Interviewer: What is the starting design, and how does it sit? The target is a FIVAR domain-containing protein from Streptococcus pneumoniae: TDAKQSEVNSETASLKTAISRLNTDKVELENQLKIAQGKTETDFSMGSWTVLSTAQNKAQEVKDNGTATQDQINEAEQNLKTALAGLTVDKSQLESKLTDTASK

The binder is a nanobody, numbered sequentially along its chain: QVQLVESGGGLVQPGGSLRLSCAASGFTISTADMAWFRQAPGKEREGVSWLFPYGDVTTYVDSVKDRFTISRHNANNTVYLQMNMLKPEDTAIYYCAAGSAKEPLFYKSEYDYWGQGTQVTVSS

Folding the sequences together gives this model.
Amino acid sequence: TDAKQSEVNSETASLKTAISRLNTDKVELENQLKIAQGKTETDFSMGSWTVLSTAQNKAQEVKDNGTATQDQINEAEQNLKTALAGLTVDKSQLESKLTDTASK
Amino acid sequence: QVQLVESGGGLVQPGGSLRLSCAASGFTISTADMAWFRQAPGKEREGVSWLFPYGDVTTYVDSVKDRFTISRHNANNTVYLQMNMLKPEDTAIYYCAAGSAKEPLFYKSEYDYWGQGTQVTVSS
Repeated sequence: TDAKQSEVNSETASLKTAISRLNTDKVELENQLKIAQGKTETDFSMGSWTVLSTAQNKAQEVKDNGTATQDQINEAEQNLKTALAGLTVDKSQLESKLTDTASK
Repeated sequence: QVQLVESGGGLVQPGGSLRLSCAASGFTISTADMAWFRQAPGKEREGVSWLFPYGDVTTYVDSVKDRFTISRHNANNTVYLQMNMLKPEDTAIYYCAAGSAKEPLFYKSEYDYWGQGTQVTVSS
């Protein structure tokens, strides 16, 4: 009886978790992943690209995780967005563009 | 022993400024992922700003971008959060966090070391 009650409680918790995940919204996470996919590595500094690449991989894992909660999805979306905002232009390319502008 | 001790919180009027300090011991901050998180009443702890050792990359959530600046001073092993143009919605306990520099760590669950927090209250 105790074992059967524990089994029922465990199945109930699993069902509640599954229902919570059915109500999640990944649209903003998907939008940020699309933006990240459009970035070209050689345009940016190595450090900022490494930060973005890591955030992008983690965000993709959350997108592919059918059991992710809305809190996990929101965190992944925000983290990817902040990594995108942290991208910095490759220093050598910036100097080349400044030289071009001055000559014009 | 790794320790993080925050200071610099307090009560400030909207539009005001505060500088939070996070003094670290037991490790060298220049080799770690460092971050500030905050927790407002009734909400989950959320990320605010990150400083990664890979080229000193700094990142900020949108709601604080251009108002907050994360920095570090290696000689005193301290991370700072300069907070300008403070708003009532910035009211929270602010936590300093440190993690392994194996990769850039954004997620709160990835951070192993946390300070006790410092209260920031923005109210007229």

Designer: It lies against the target's helices. In the binder's CDR3, Phe106 covers target Val51, Ala55, Asn79, Thr82 and Ala83, while Glu103 and Glu110 form salt bridges with target Lys58. From CDR2, Phe52 touches target Val51. All structures and binding outcomes here are computed, not measured. Each round starts from the template, the best design so far.

Interviewer: Does p.Phe106Asn give better predicted affinity than the template has?

Designer: No, far poorer. The model no longer places the binder with confidence. A small polar amide probably cannot replace the ring over a patch that includes target Val51, Ala55 and Ala83.

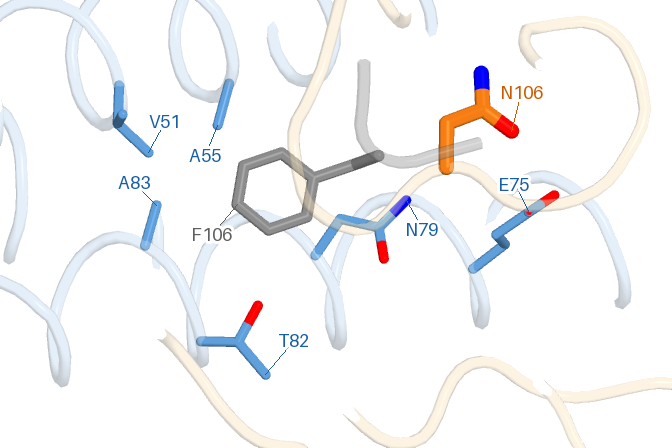
The binder's p.Phe106Asn near target Val51, Ala55 and Asn79, with the old side chain gray, the new one orange and target residues blue. Each close-up shows one of several predicted models, with close polar atoms joined by dashes; the text counts only contacts that most of the models share.

Interviewer: True or false: p.Phe52Val would boost predicted affinity.

Designer: False; it drops sharply, and no reliable pose emerges. Valine is hydrophobic too, but may lack the reach or shape with which phenylalanine meets target Val51.

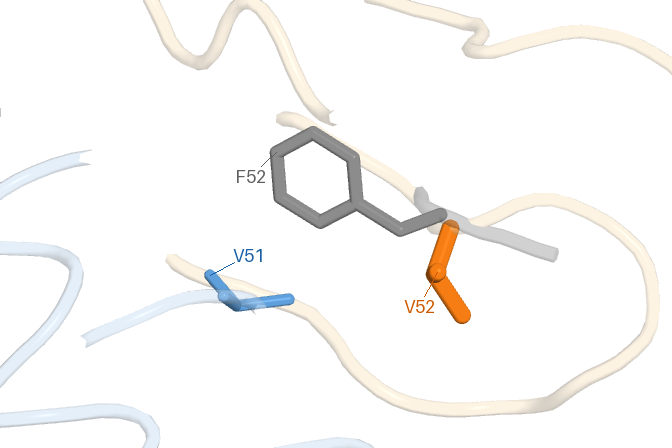
The binder's p.Phe52Val beside target Val51.

Interviewer: After p.Phe106Leu, is binding modelled as more or less avid?

Designer: More avid, and this becomes the template. Leucine retains only target Asn79 among the ring's partners, and binder Val57 leaves target Ser48 and Val51. However, binder Thr59 and Lys65 gain hydrogen bonds to the backbone of target Thr82 and Ala85, respectively. A smaller side chain that is still hydrophobic may let the binder settle differently.

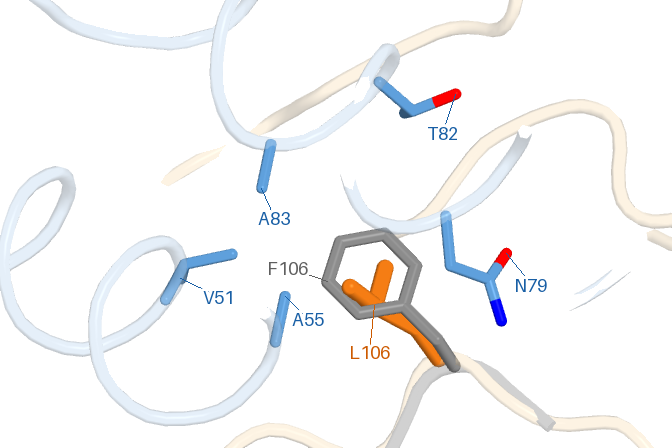
The binder's p.Phe106Leu among target Val51, Asn79 and Thr82.

Interviewer: Should I expect p.Phe52Met, p.Glu103Arg and p.Leu105Arg together to leave binding intact, or change it?

Designer: Expect a large change for the worse, with no dependable pose. Binder Glu103 pairs with target Lys58 and Leu105 grazes it, so two arginines there could bring repulsion. The ring at 52 goes too, so the blame cannot be divided.

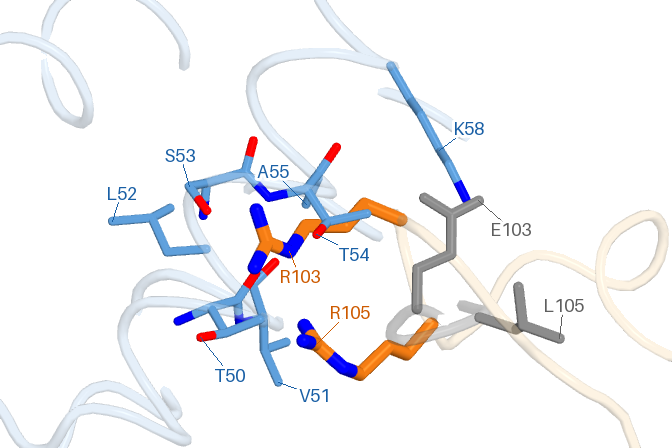
The binder's p.Glu103Arg and p.Leu105Arg near target Thr54 and Lys58.

Interviewer: Do p.Glu103Tyr, p.Leu105Ala and p.Tyr107Val make the modelled association less stable?

Designer: Yes, much less, and the placement becomes uncertain. The set removes a salt bridge to target Lys58 and the ring lying against target Lys58, Glu75, Ala76 and Asn79. Either loss could matter.

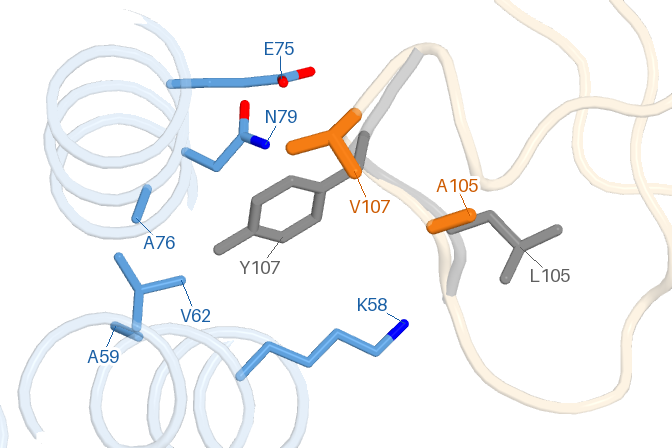
The binder's p.Tyr107Val and p.Leu105Ala near target Lys58, Glu75 and Ala76.

Interviewer: Does p.Pro104His improve on the template's predicted affinity?

Designer: No, it is far poorer, without a trustworthy pose. Proline fits against target Thr50, Val51 and Thr54 and restricts the loop's backbone. Histidine plausibly gives up both fit and rigidity.

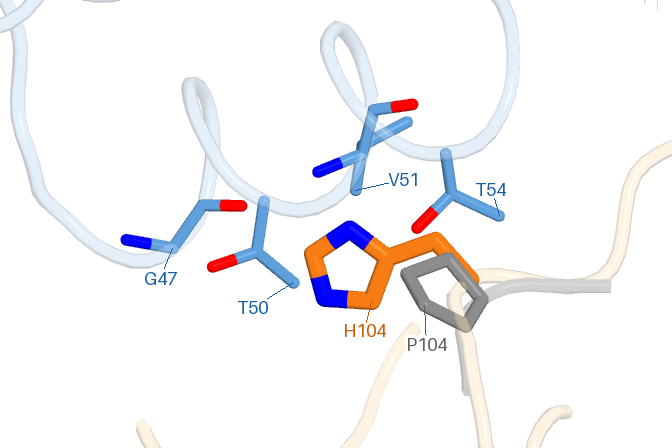
The binder's p.Pro104His near target Thr50, Val51 and Thr54.

Interviewer: True or false: p.Phe52Ile would raise computed affinity.

Designer: False; it falls steeply, and the binder finds no convincing position. As with valine, a branched hydrophobic side chain seems a poor substitute for the ring against target Val51.

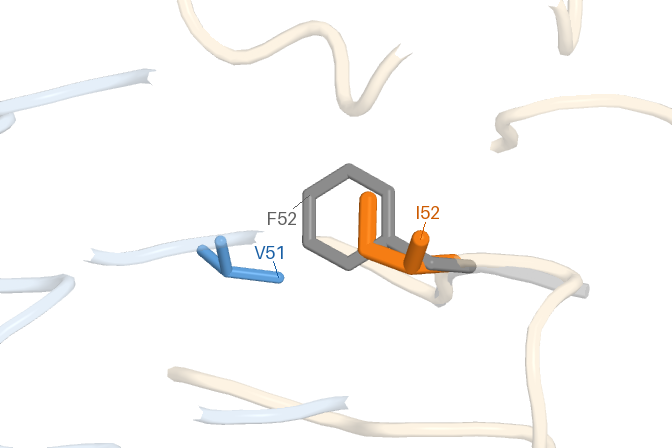
The binder's p.Phe52Ile beside target Val51.

Interviewer: With p.Gly99Ala, p.Ala101Ser and p.Tyr107Phe, is predicted binding more or less avid?

Designer: More avid, so all three enter the template. Binder Phe107 keeps target Lys58, Glu75 and Ala76 but loses Asn79. Positions 99 and 101 make no lasting target contact before or after. Dropping the hydroxyl may suit the site, or the other mutations may shape the loop; nothing separates these effects.

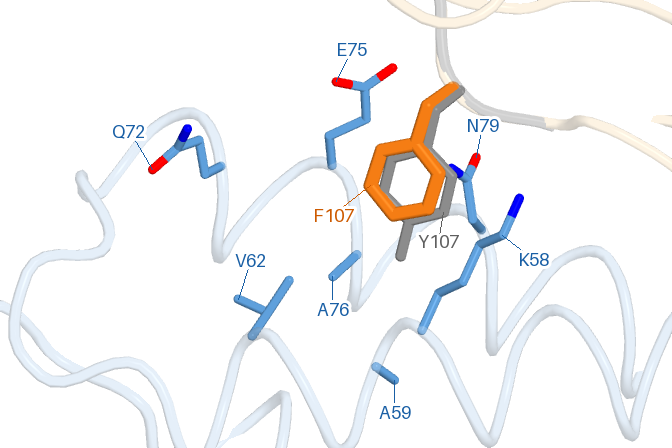
The binder's p.Tyr107Phe among target Lys58, Glu75 and Ala76.

Interviewer: Should I expect p.Leu106Met to preserve binding or alter it?

Designer: Expect a change for the better, and methionine is carried forward. It keeps the contact with target Asn79 and adds Thr82. Its longer, flexible chain probably follows the helix surface more closely.

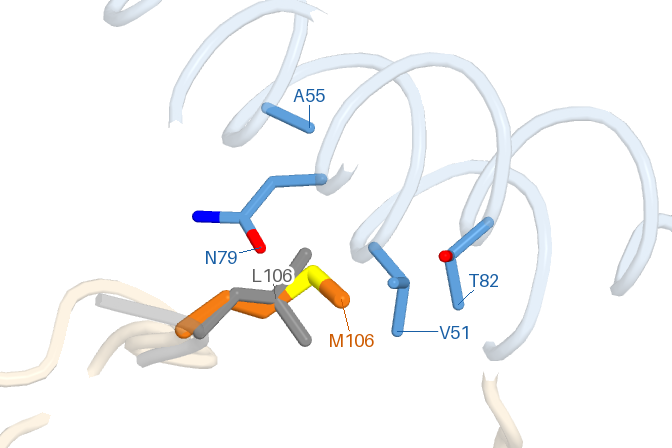
The binder's p.Leu106Met near target Asn79 and Thr82.

Interviewer: Do p.Val57Gly, p.Phe107Met and p.Glu110Lys destabilize the predicted complex?

Designer: Yes, greatly, leaving no credible pose. Binder Val57 touches target Gly47, and Phe107 now spans target Lys58, Val62, Glu75 and Ala76. Both side chains are replaced, while the charge facing Lys58 from position 110 is reversed. Repulsion is plausible, though not isolated.

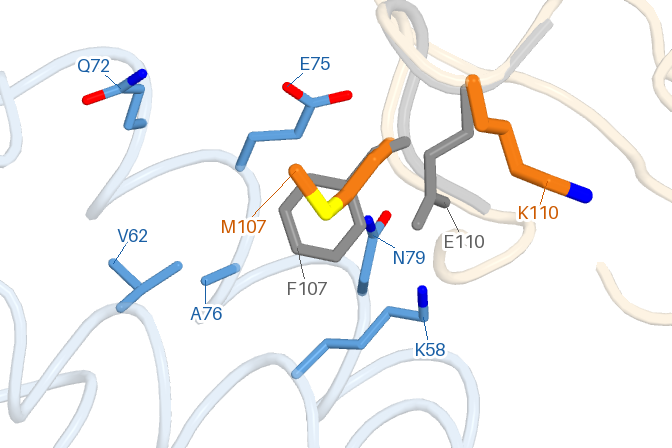
The binder's p.Phe107Met and p.Glu110Lys near target Lys58, Val62 and Glu75.

Interviewer: Do p.Glu103Gly, p.Met106Phe and p.Phe107Tyr give better modelled affinity?

Designer: No, far poorer. Glycine abandons target Thr54 and the Lys58 salt bridge. Binder Phe106 regains target Val51, Ala55 and Ala83 but misses Thr82, and Tyr107 misses target Val62. Binder Asp62 gains a salt bridge to target Lys81, but binder Lys108 loses one to target Asp71, and binder Thr59 loses its hydrogen bond. Broader contact at 106 apparently cannot offset the combined losses.

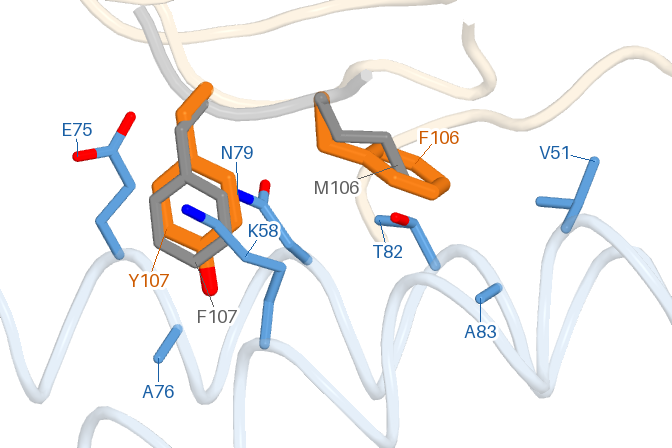
The binder's p.Phe107Tyr and p.Met106Phe near target Val51, Lys58 and Asn79.

Interviewer: True or false: p.Trp50Tyr, p.Phe52Pro and p.Phe107Leu would boost predicted affinity.

Designer: False; it plunges, and the pose is unresolved. Binder Trp50 only brushes target Asn79 and Thr82, so the lost rings at 52 and 107 are likelier causes. Proline might also distort CDR2.

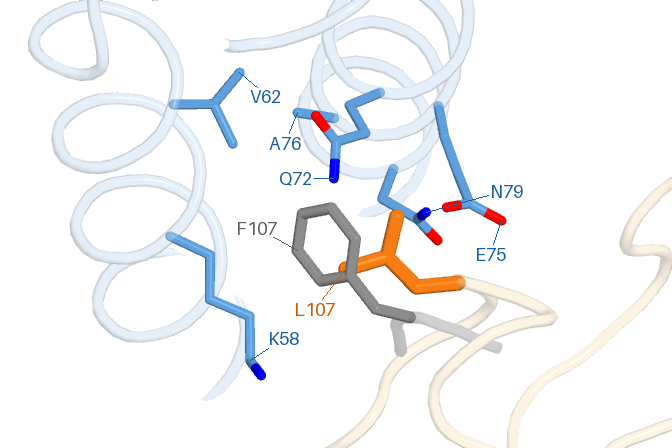
The binder's p.Phe107Leu near target Lys58, Val62 and Ala76.

Interviewer: After p.Phe52His, is computed binding more or less avid?

Designer: Apparently neither, so the template stays. Histidine still rests against target Val51, although binder Thr59 loses its hydrogen bond. Given the valine and isoleucine results, a flat ring seems to matter more here than hydrophobicity.

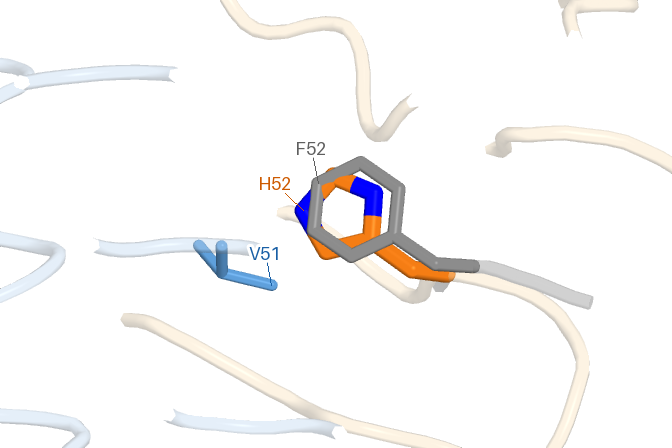
The binder's p.Phe52His beside target Val51.

Interviewer: Should I expect p.Val57Leu to leave binding intact?

Designer: Yes, predicted binding is about level, and valine stays. Leucine reaches target Val51 as well as Gly47, and the backbone of binder Met106 gains a hydrogen bond to target Asn79. However, binder Thr59 loses its hydrogen bond, and binder Lys108 trades its salt bridge with target Glu75 for simple packing. The changes seem to cancel.

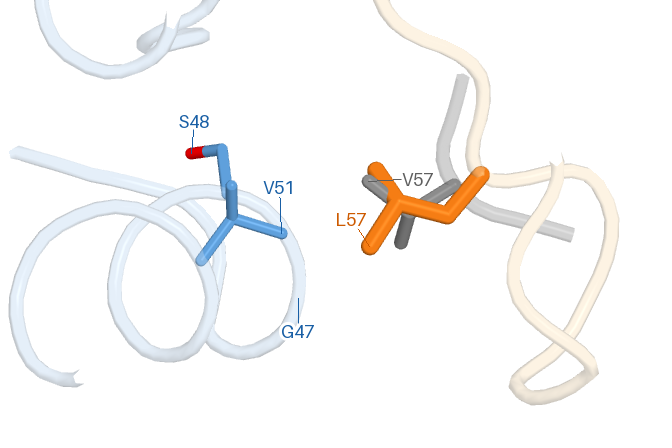
The binder's p.Val57Leu near target Gly47, Ser48 and Val51.

Interviewer: Do p.Trp50Leu, p.Pro104Tyr and p.Glu110Trp make the modelled association less stable?

Designer: Yes, much less, and the binder adopts a different pose. Its Leu50 meets target Lys97, Tyr104 skims target Ala102, and Trp110 lies along target Gln93 to Ala102, hydrogen bonding to Ser96 and Asp100. These contacts apparently do not replace the proline's fit and the Lys58 salt bridge.

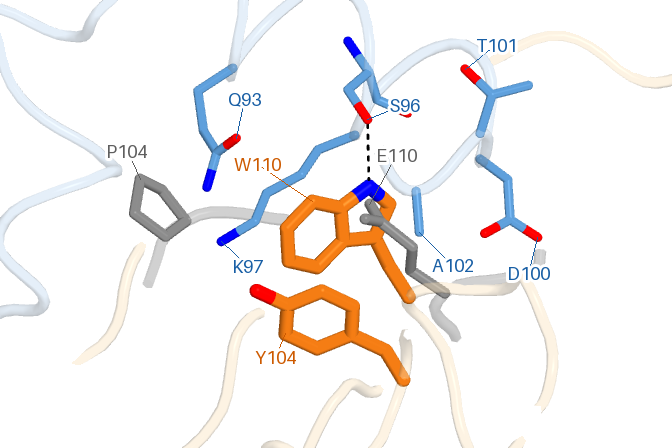
The binder's p.Glu110Trp and p.Pro104Tyr with target Ser96, Lys97, Asp100 and Ala102.

Interviewer: Does p.Phe52Thr give better predicted affinity?

Designer: No, poorer. Threonine makes no persistent contact, and the pose shifts. Binder Trp50 takes up target Val51, and binder Glu103 and Leu105 gain contacts with target Thr54. But binder Pro104 leaves target Thr50 and Val51, and binder Thr59 loses its hydrogen bond. The ring may help hold its neighbours in register.

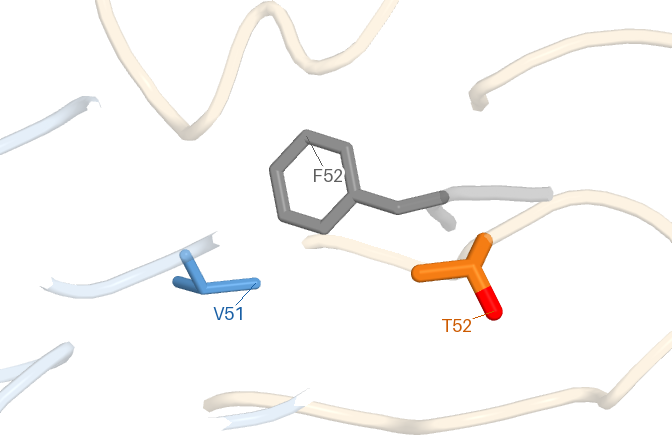
The binder's p.Phe52Thr with target Val51.

Interviewer: True or false: p.Pro104Lys would increase computed affinity.

Designer: False; it goes down. Lysine keeps target Thr50 and Val51 but loses Thr54. It does less harm than histidine, perhaps because a flexible chain fits more easily, yet neither offers proline's constraint.

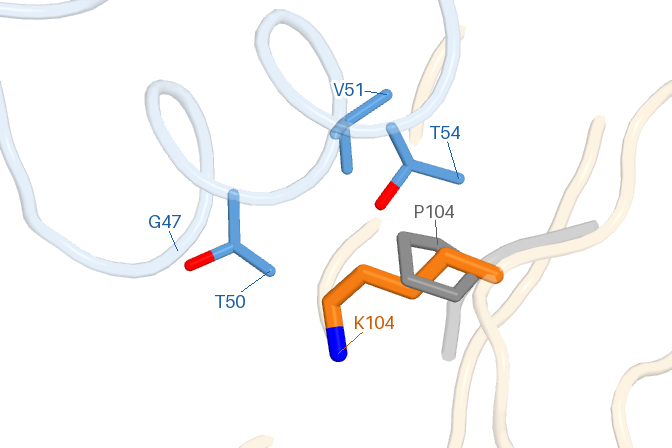
The binder's p.Pro104Lys near target Thr50, Val51 and Thr54.

Interviewer: Which design is best overall?

Designer: The template from round nine, carrying p.Gly99Ala, p.Ala101Ser, p.Phe106Met and p.Tyr107Phe. It is predicted to bind far better than the start, with a confidently modelled interface. Its sequence is: QVQLVESGGGLVQPGGSLRLSCAASGFTISTADMAWFRQAPGKEREGVSWLFPYGDVTTYVDSVKDRFTISRHNANNTVYLQMNMLKPEDTAIYYCAAASSKEPLMFKSEYDYWGQGTQVTVSS

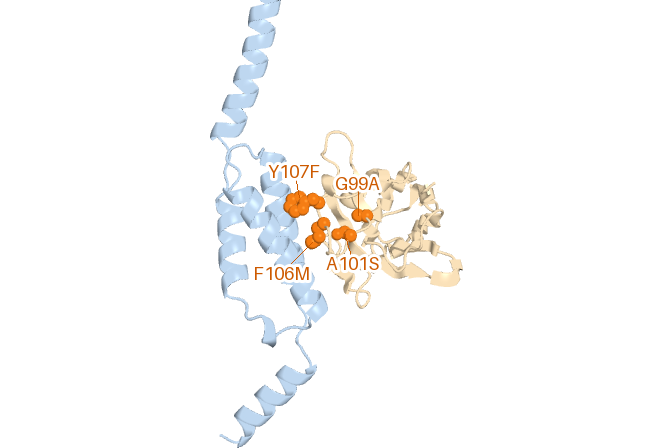
The whole final complex, with the target pale blue, the binder pale orange and side chains that differ from the start as orange spheres.

Interviewer: What does this target want from a binder?

Designer: The predictions favor a flat ring, phenylalanine or histidine, at binder position 52 against target Val51, and proline at 104 against target Thr50, Val51 and Thr54. At 106 they favor a flexible hydrophobic chain, methionine best, against target Asn79 and Thr82. Position 57 accepts valine or leucine.

They also favor phenylalanine at 107, with Glu103 and Glu110 facing target Lys58, though that evidence comes from combined mutations. In the best model, binder Lys108 pairs with target Asp71 and Glu75, while binder Thr59 and Lys65 hydrogen bond to the target's backbone.

They argue against valine, isoleucine or threonine at 52, asparagine at 106 and replacing Pro104. More tentatively, they disfavor losing the ring at 107 or putting positive charge beside target Lys58.